User: The target is a MarR family winged helix-turn-helix transcriptional regulator from Paenibacillaceae. Its site is mostly greasy helix surface, but charged side chains and exposed backbone run through it. A binder must bury oil without stranding charge. Here are the sequences.

Target: MQVLISAELAPYRIGSGQYIFLMVIAFQEAITQKALSEKLLIDKTTTAKAIAKLEAESYVRREADPADNRYQLIYLTESGREVVPKVQQALDRVKNKTRKGITDEEYDLMMVSLKKVLRNLSE
Starting binder: QSEKDFIEAIRLYFKARSLAPRAERRARRARRRGRREEAEEEEEIASLLRIIARIAGVLSFGFLPP

Folding the sequences together gives this model.
Amino acid sequence: MQVLISAELAPYRIGSGQYIFLMVIAFQEAITQKALSEKLLIDKTTTAKAIAKLEAESYVRREADPADNRYQLIYLTESGREVVPKVQQALDRVKNKTRKGITDEEYDLMMVSLKKVLRNLSE
Amino acid sequence: QSEKDFIEAIRLYFKARSLAPRAERRARRARRRGRREEAEEEEEIASLLRIIARIAGVLSFGFLPP
Repeated sequence: MQVLISAELAPYRIGSGQYIFLMVIAFQEAITQKALSEKLLIDKTTTAKAIAKLEAESYVRREADPADNRYQLIYLTESGREVVPKVQQALDRVKNKTRKGITDEEYDLMMVSLKKVLRNLSE
Repeated sequence: QSEKDFIEAIRLYFKARSLAPRAERRARRARRRGRREEAEEEEEIASLLRIIARIAGVLSFGFLPP
């Protein structure tokens, strides 16, 4: 059973490279591109491209950080606020297919185990 | 809780995704040097890393708070 997140998001013109940023911004508005990159472990260039695409679709906007004019804070637009619930519903459909019958405890154990495998493969 | 789980899964996804090309490059170097067993081991590592990234990506993308 293939998870088709790109197909679920196509009606909103949101690609697999952008929806992660949109949802993090929805959860924590007034965030800088630097903070997004650090939070997600994604390089600054990739982050900037994703934000620019979301801005081009009018889902986010930028304002100068009043505490530090060198940085811009990122906010949802009204269109962004309207699309987030629709994106969330699409993500919930994917989650229901992939996590059916998995408890929170089982999920946590799986993540711990995958992190250990990753660490072993990195040595 | 659910935000932390989401962020951790995304970080696992991107970490695994960043490491797979490194293993692929090591495999190519090993093949150029005639080290078949080393190349096959590195190819297997790259495959496992991409599987981990796919699992983490799928599981993390639907885990957002209501």

What does the binder begin with?

Reply: It has two helices and a short loop at the tail. Helix 1 lays Ile10 and Phe14 near the target's Ile20, and Leu12 across its Met111, Leu114 and Leu118. Binder Glu8 pairs with the target's Lys115. On helix 2, Ile45, Leu48 and Leu49 meet the target's Leu121, while Leu59 and Phe61 reach its Tyr107 and Tyr19. All structures and outcomes here are model predictions, so experiments might show different effects on binding. This design is the first baseline.

User: The first candidate is A16R, on helix 1. Does it raise, lower or preserve predicted binding?

Reply: Lowers it, by a large predicted margin. Ala16 only grazes the target's Leu118, and the model finds no reliable placement for Arg16. A likely reason is that a long, charged side chain suits this greasy spot poorly. The baseline is unchanged.

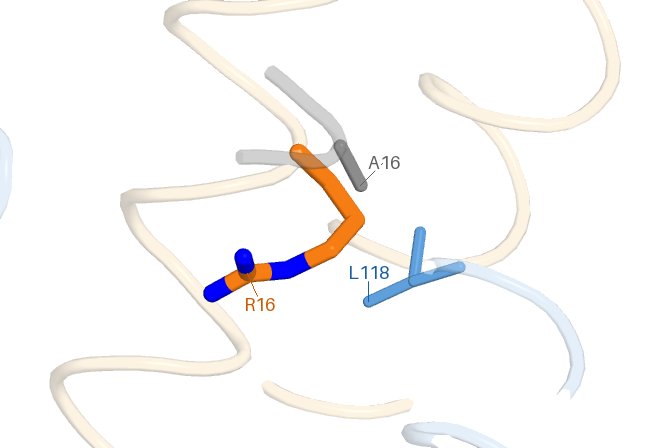
A16R on the binder, with the old side chain in gray, the new one in orange and the target's Leu118 in blue. In every panel, a dashed line is a polar contact in that particular model; the text counts only contacts that most of the models share.

User: Next is L49N, on helix 2. Does that mutation render the binder less effective, as predicted?

Reply: Yes, less effective in the prediction. Leu49 rests against the target's Leu121, and Asn49 has no dependable modelled position. Perhaps a polar amide is a poor partner for leucine. The baseline stays.

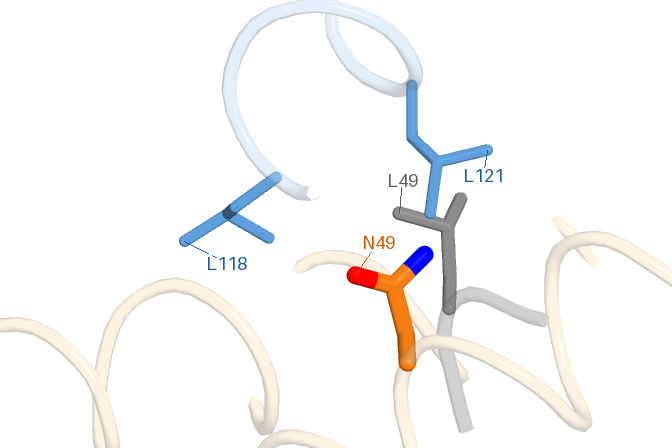
L49N on the binder, beside the target's Leu118 and Leu121.

User: Now L49Y + G62D, the second mutation being in the tail loop. Is the pair predicted to be affinity-enhancing, affinity-reducing or neutral?

Reply: Affinity-reducing, by prediction. Leu49 again gives up a modelled contact with the target's Leu121, while Gly62 had no steady contact to lose. Neither new side chain is placed with confidence, so the contacts can't divide the blame. The baseline stays.

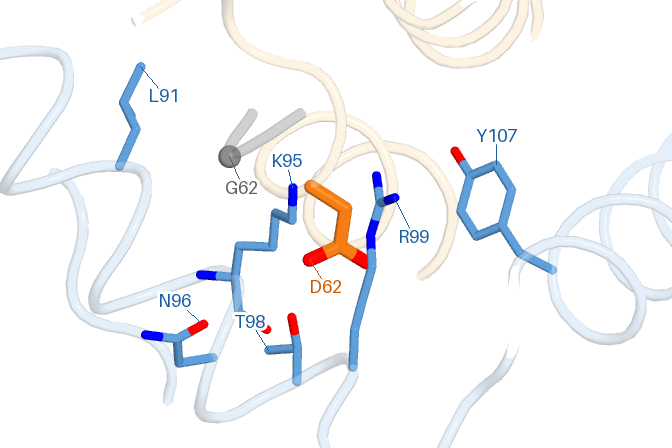
G62D laid onto the earlier design's pose, near the target's Leu91, Lys95, Asn96, Thr98, Arg99 and Tyr107.

User: E8N, on helix 1: is it predicted to be better, worse or the same as the baseline?

Reply: Worse, according to the model. Glu8 forms a salt bridge with the target's Lys115. Asn8 carries no charge, so it can't replace that bridge, which probably accounts for the drop. Its own placement is uncertain. The baseline stays.

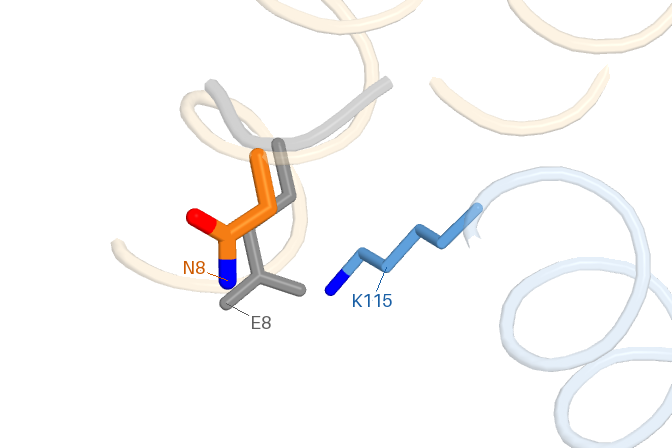
E8N on the binder, facing the target's Lys115.

User: Q1M + F63I changes both ends of the chain, each in a loop. Does it raise, lower or preserve predicted binding?

Reply: Raises it, by a large predicted margin. Gln1 and Phe63 had no steady contacts. Now Met1 lies against the target's Lys95, and Ile63 against its Val3 and Ser16. Elsewhere, binder Phe6 gains the target's Phe27, Ile52 gains Leu114, and Ile55 gains Met110. The added greasy contact may explain the gain, but the two mutations came together and can't be ranked separately. Both are carried into the new baseline.

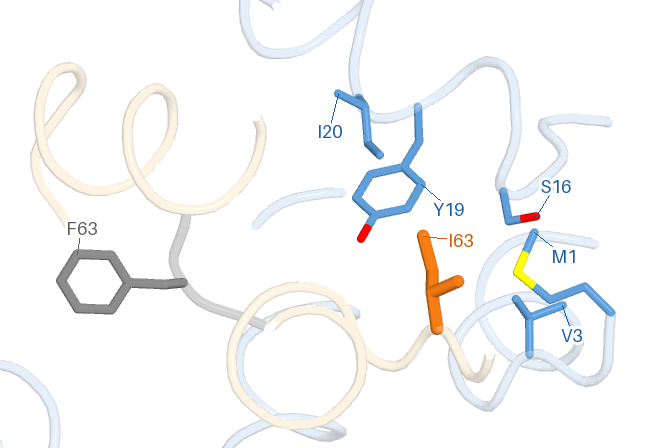
F63I, with the old binder laid onto the new pose, near the target's Met1, Val3, Ser16, Tyr19 and Ile20.

User: From that baseline, E3K + R11D swaps charges at two helix 1 positions. Is the binder predicted to be less effective?

Reply: Yes, less effective by prediction. Lys3 keeps Glu3's contact with the target's Phe27 and adds a hydrogen bond to that residue's backbone. Arg11 had hydrogen-bonded to the backbone of the target's Glu38 and Lys39 and lain along Leu40 and Leu41; Asp11 merely grazes Lys39. The loss of Arg11's reach is a plausible cause, though the pairing leaves that unproven. The baseline stays.

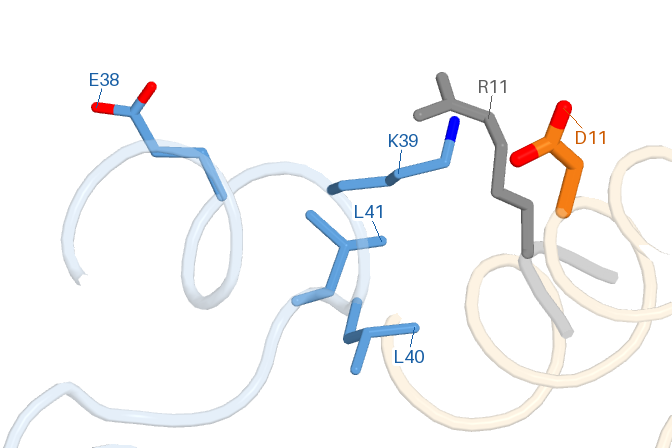
R11D on the binder, near the target's Glu38, Lys39, Leu40 and Leu41.

User: F61L sits at the end of helix 2. How would the predictions classify it: affinity-enhancing, affinity-reducing or neutral?

Reply: Affinity-reducing, and strongly so in the prediction. Phe61's backbone hydrogen-bonds to the target's Tyr19. Leu61 instead packs against the target's Ile5, Tyr19, Val94 and Lys95, but the whole pose shifts. That costs Arg11's hydrogen bond to the backbone of Glu38 and Val58's backbone hydrogen bond to Thr98. Local packing improves, so the trouble probably lies in the wider shift. The baseline stays.

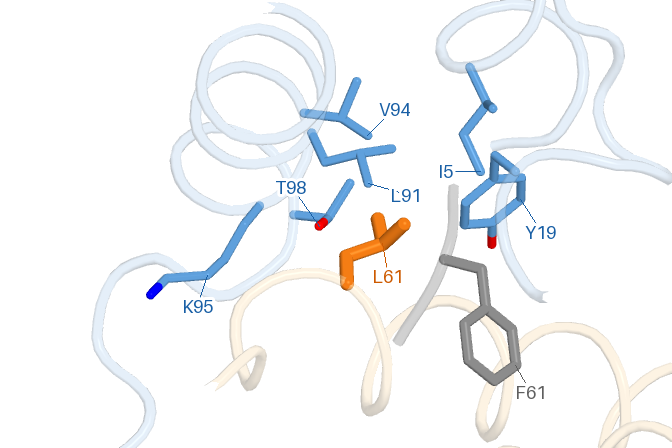
F61L on the binder, near the target's Ile5, Tyr19, Leu91, Val94, Lys95 and Thr98.

User: L12Q + I63T puts a polar side chain on helix 1 and another in the tail. Better, worse or the same as the baseline, by prediction?

Reply: Much worse, as modelled. Leu12 touches the target's Met111, Leu114, Lys115 and Leu118; Gln12 keeps only the last two. Thr63 trades Ile63's contacts with Val3 and Ser16 for Ile5 and Tyr19. Putting polar groups where greasy ones sat is a likely problem, but the share of each mutation is unknown. The baseline stays.

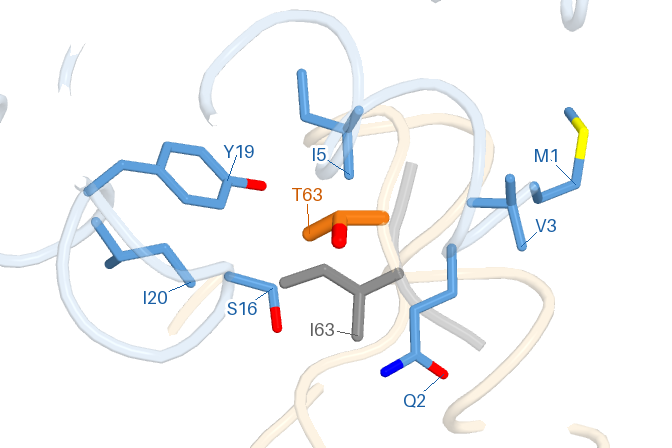
I63T on the binder, near the target's Met1, Gln2, Val3, Ile5, Ser16, Tyr19 and Ile20.

User: E3V + S60F goes the other way, adding greasy side chains on helices 1 and 2. Does predicted binding rise, fall or hold?

Reply: It falls, by a large predicted margin. Val3 still meets the target's Phe27. Ser60 had hydrogen-bonded to the target's Tyr107, whereas Phe60 packs on Tyr107 and Met111. Meanwhile, binder Phe6 loses the target's Val24 and Phe27, and Ile7 loses Val24. Those losses may outweigh the new packing, but neither mutation can be singled out. The baseline stays.

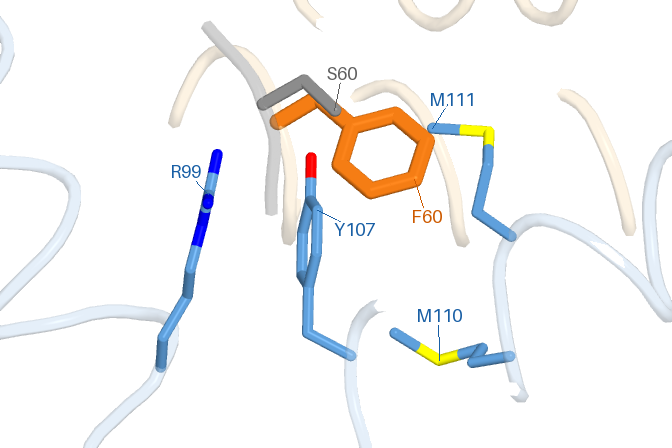
S60F on the binder, near the target's Arg99, Tyr107, Met110 and Met111.

User: M1Y places an aromatic ring at the start of the chain. Is that predicted to make the binder less effective?

Reply: Yes, less effective in the model. Met1 lies on the target's Lys95, while Tyr1 moves to its Leu91. Contacts also disappear elsewhere: Ile7 with Val24, Leu59 with Tyr107, and a backbone hydrogen bond between Gly62 and Ile5. The bulkier ring may disturb its surroundings. The baseline stays.

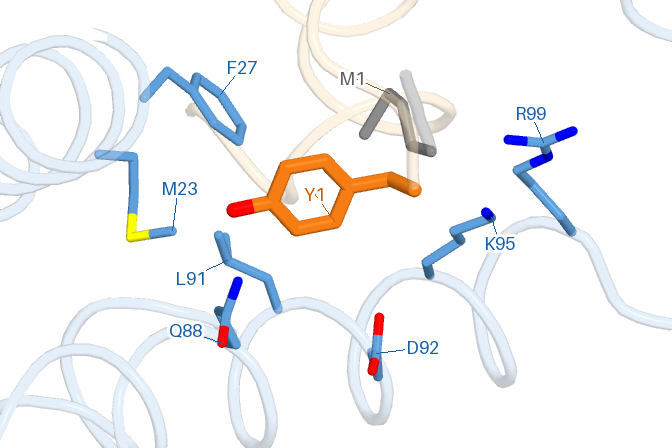
M1Y on the binder, near the target's Met23, Phe27, Gln88, Leu91, Asp92, Lys95 and Arg99.

User: F14A strips a large ring from helix 1. Affinity-enhancing, affinity-reducing or neutral, by prediction?

Reply: Roughly neutral, as predicted. Phe14 packs on the target's Ile42, and Ala14 on the neighboring Leu41. Binder Phe61 gains contact with Tyr19, while Gly62 loses a backbone hydrogen bond with Leu4. The ring evidently contributes little in this model. With no clear gain, the baseline keeps Phe14.

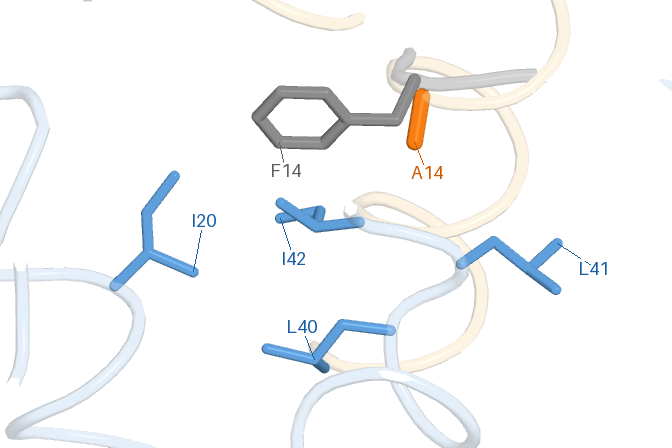
F14A on the binder, near the target's Ile20, Leu40, Leu41 and Ile42.

User: R11Y + S60D returns to two earlier positions. Is the candidate predicted to be better, worse or the same?

Reply: Worse, by prediction. Asp60 keeps the hydrogen bond to the target's Tyr107 and adds a salt bridge with Arg99. Tyr11, however, drops Arg11's backbone hydrogen bonds and its contacts with Lys39, Leu40 and Leu41, leaving only a faint touch on Leu118. Losing Arg11 may cost more than the new bridge returns, though the pair doesn't prove it. The baseline stays.

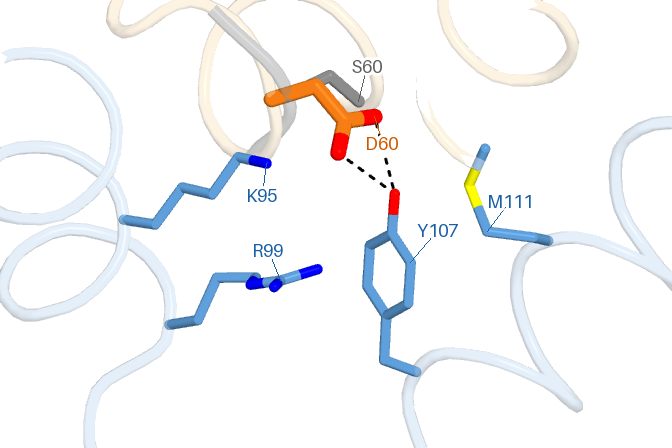
S60D on the binder, near the target's Lys95, Arg99, Tyr107 and Met111.

User: I45F swaps one greasy side chain for a larger one on helix 2. Does it raise, lower or preserve predicted binding?

Reply: Lowers it, by a large predicted margin. Ile45 packs on the target's Leu121, but Phe45 gets no trustworthy placement. Both are greasy, so size is the likelier objection. The baseline stays.

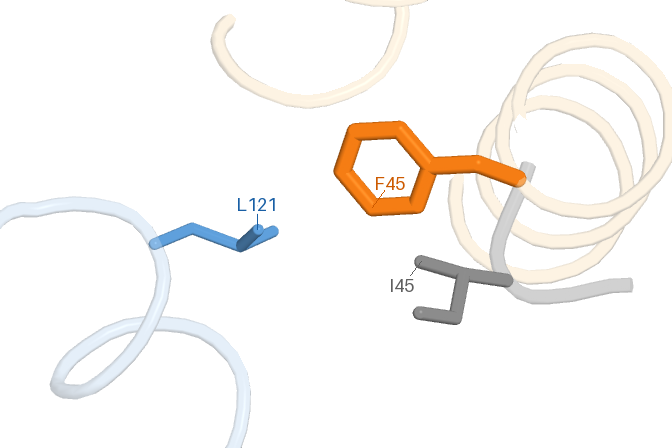
I45F on the binder, beside the target's Leu121.

User: L59Q puts an amide near the end of helix 2. Is the binder predicted to be less effective?

Reply: Yes, far less effective in the prediction. Leu59 packs on the target's Thr98, Tyr107 and Met110, and its backbone hydrogen-bonds to Arg99. Gln59 keeps Tyr107, picks up Met111 and loses the rest as the pose shifts. A polar side chain is probably a weak substitute here. The baseline stays.

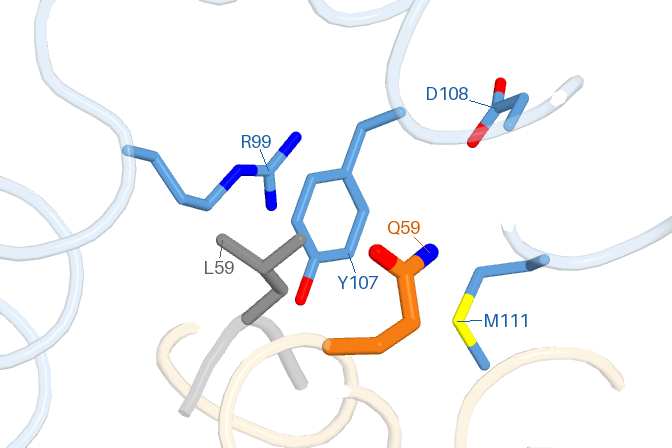
L59Q, with the old binder laid onto the new pose, near the target's Arg99, Tyr107, Asp108 and Met111.

User: F6K + I45P alters both helices. How would the predictions classify it?

Reply: Affinity-reducing, by a large predicted margin. Phe6 fills a pocket of the target's Ile20, Met23, Val24 and Phe27, and Ile45 meets Leu121. Neither replacement is placed reliably. Lysine brings charge to a greasy pocket and proline tends to break helices, so either could be responsible. The baseline stays.

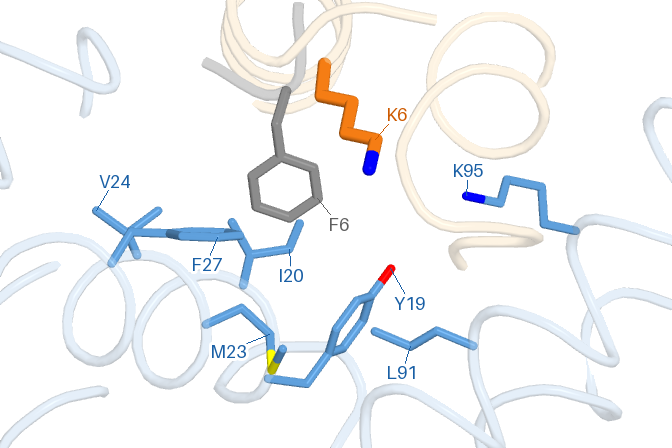
F6K on the binder, near the target's Tyr19, Ile20, Met23, Val24, Phe27, Leu91 and Lys95.

User: A16S revisits helix 1 with a small polar side chain. Better, worse or the same, by prediction?

Reply: Better, as predicted. Ser16 grazes the target's Leu118 just as Ala16 did, so its own contact doesn't explain the gain. Elsewhere, Glu3 forms a salt bridge with Lys39 and Phe61 packs on Tyr19 and Ile20, while Arg11 loses its hydrogen bond to Glu38's backbone. A16S joins the baseline, alongside Q1M and F63I.

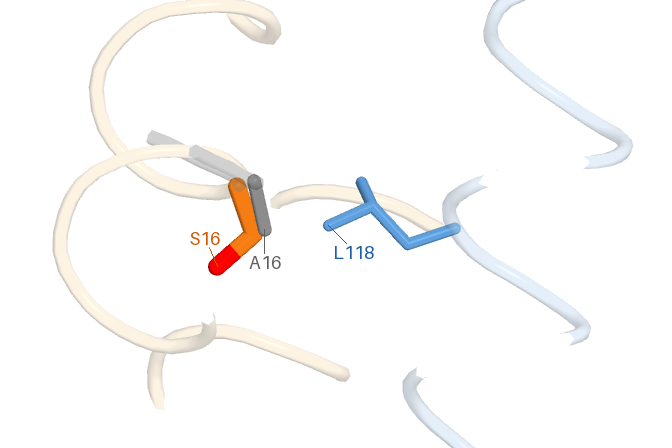
A16S on the binder, beside the target's Leu118.

User: I7V + L48I makes two subtle greasy swaps, one on each helix. Does predicted binding rise, fall or hold?

Reply: It falls, according to the model. Val7 keeps the target's Lys39 and Leu40 but loses Val24; Ile48 still packs on Leu121. Valine's smaller size may explain the lost contact, but the overall drop can't be assigned to either mutation. The baseline stays.

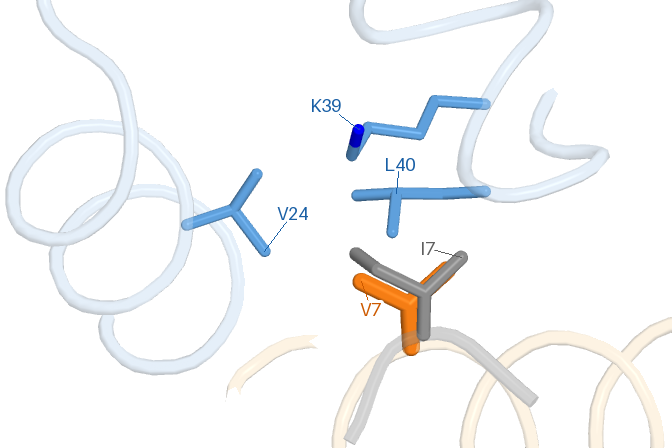
I7V on the binder, near the target's Val24, Lys39 and Leu40.

User: Which design finishes as the overall best?

Reply: The baseline carrying Q1M, F63I and A16S, which is predicted to bind far better than the starting design.

Final binder: MSEKDFIEAIRLYFKSRSLAPRAERRARRARRRGRREEAEEEEEIASLLRIIARIAGVLSFGILPP

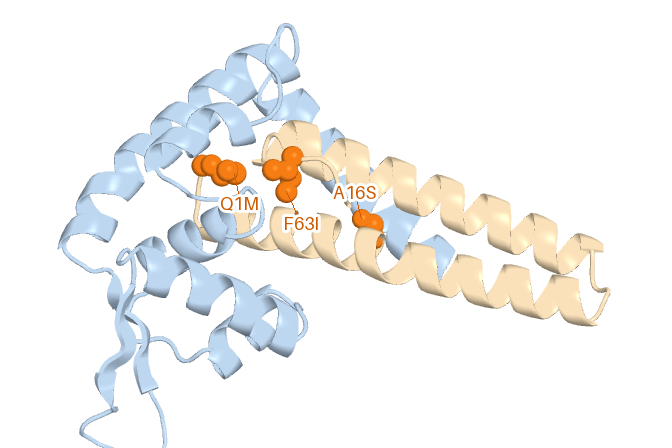
The whole final complex, with the target in pale blue, the binder in pale orange and the side chains of Q1M, A16S and F63I as orange spheres.

User: So what does this target want from a binder?

Reply: The predictions favor greasy side chains along both helices. Phe6 and Ile7 address the target's Val24 region, Leu12 covers Met111 to Leu118, and Ile45, Leu48 and Leu49 gather at Leu121. Leu59 and Phe61 anchor the end of helix 2. Shape matters as well as greasiness: I45F and F61L alone are both predicted to be costly. Position 14 is more forgiving.

Charge pays where it has a partner. Keep Glu8 for Lys115. Arg11 looks worth keeping for the backbone near Lys39, though both of its replacements were tested in pairs. Position 16 favors a small side chain, serine over alanine, and disfavors arginine. At the ends, Met1 is favored over tyrosine, and Ile63 looks useful, though it was never tested alone.

Avoid polar replacements at 49 and 59, and probably at 12. Be wary of changing Ser60: both attempts fared worse in the predictions, but each had a partner mutation. A new contact, even a salt bridge, doesn't guarantee a better predicted binder if the rest of the interface pays for it.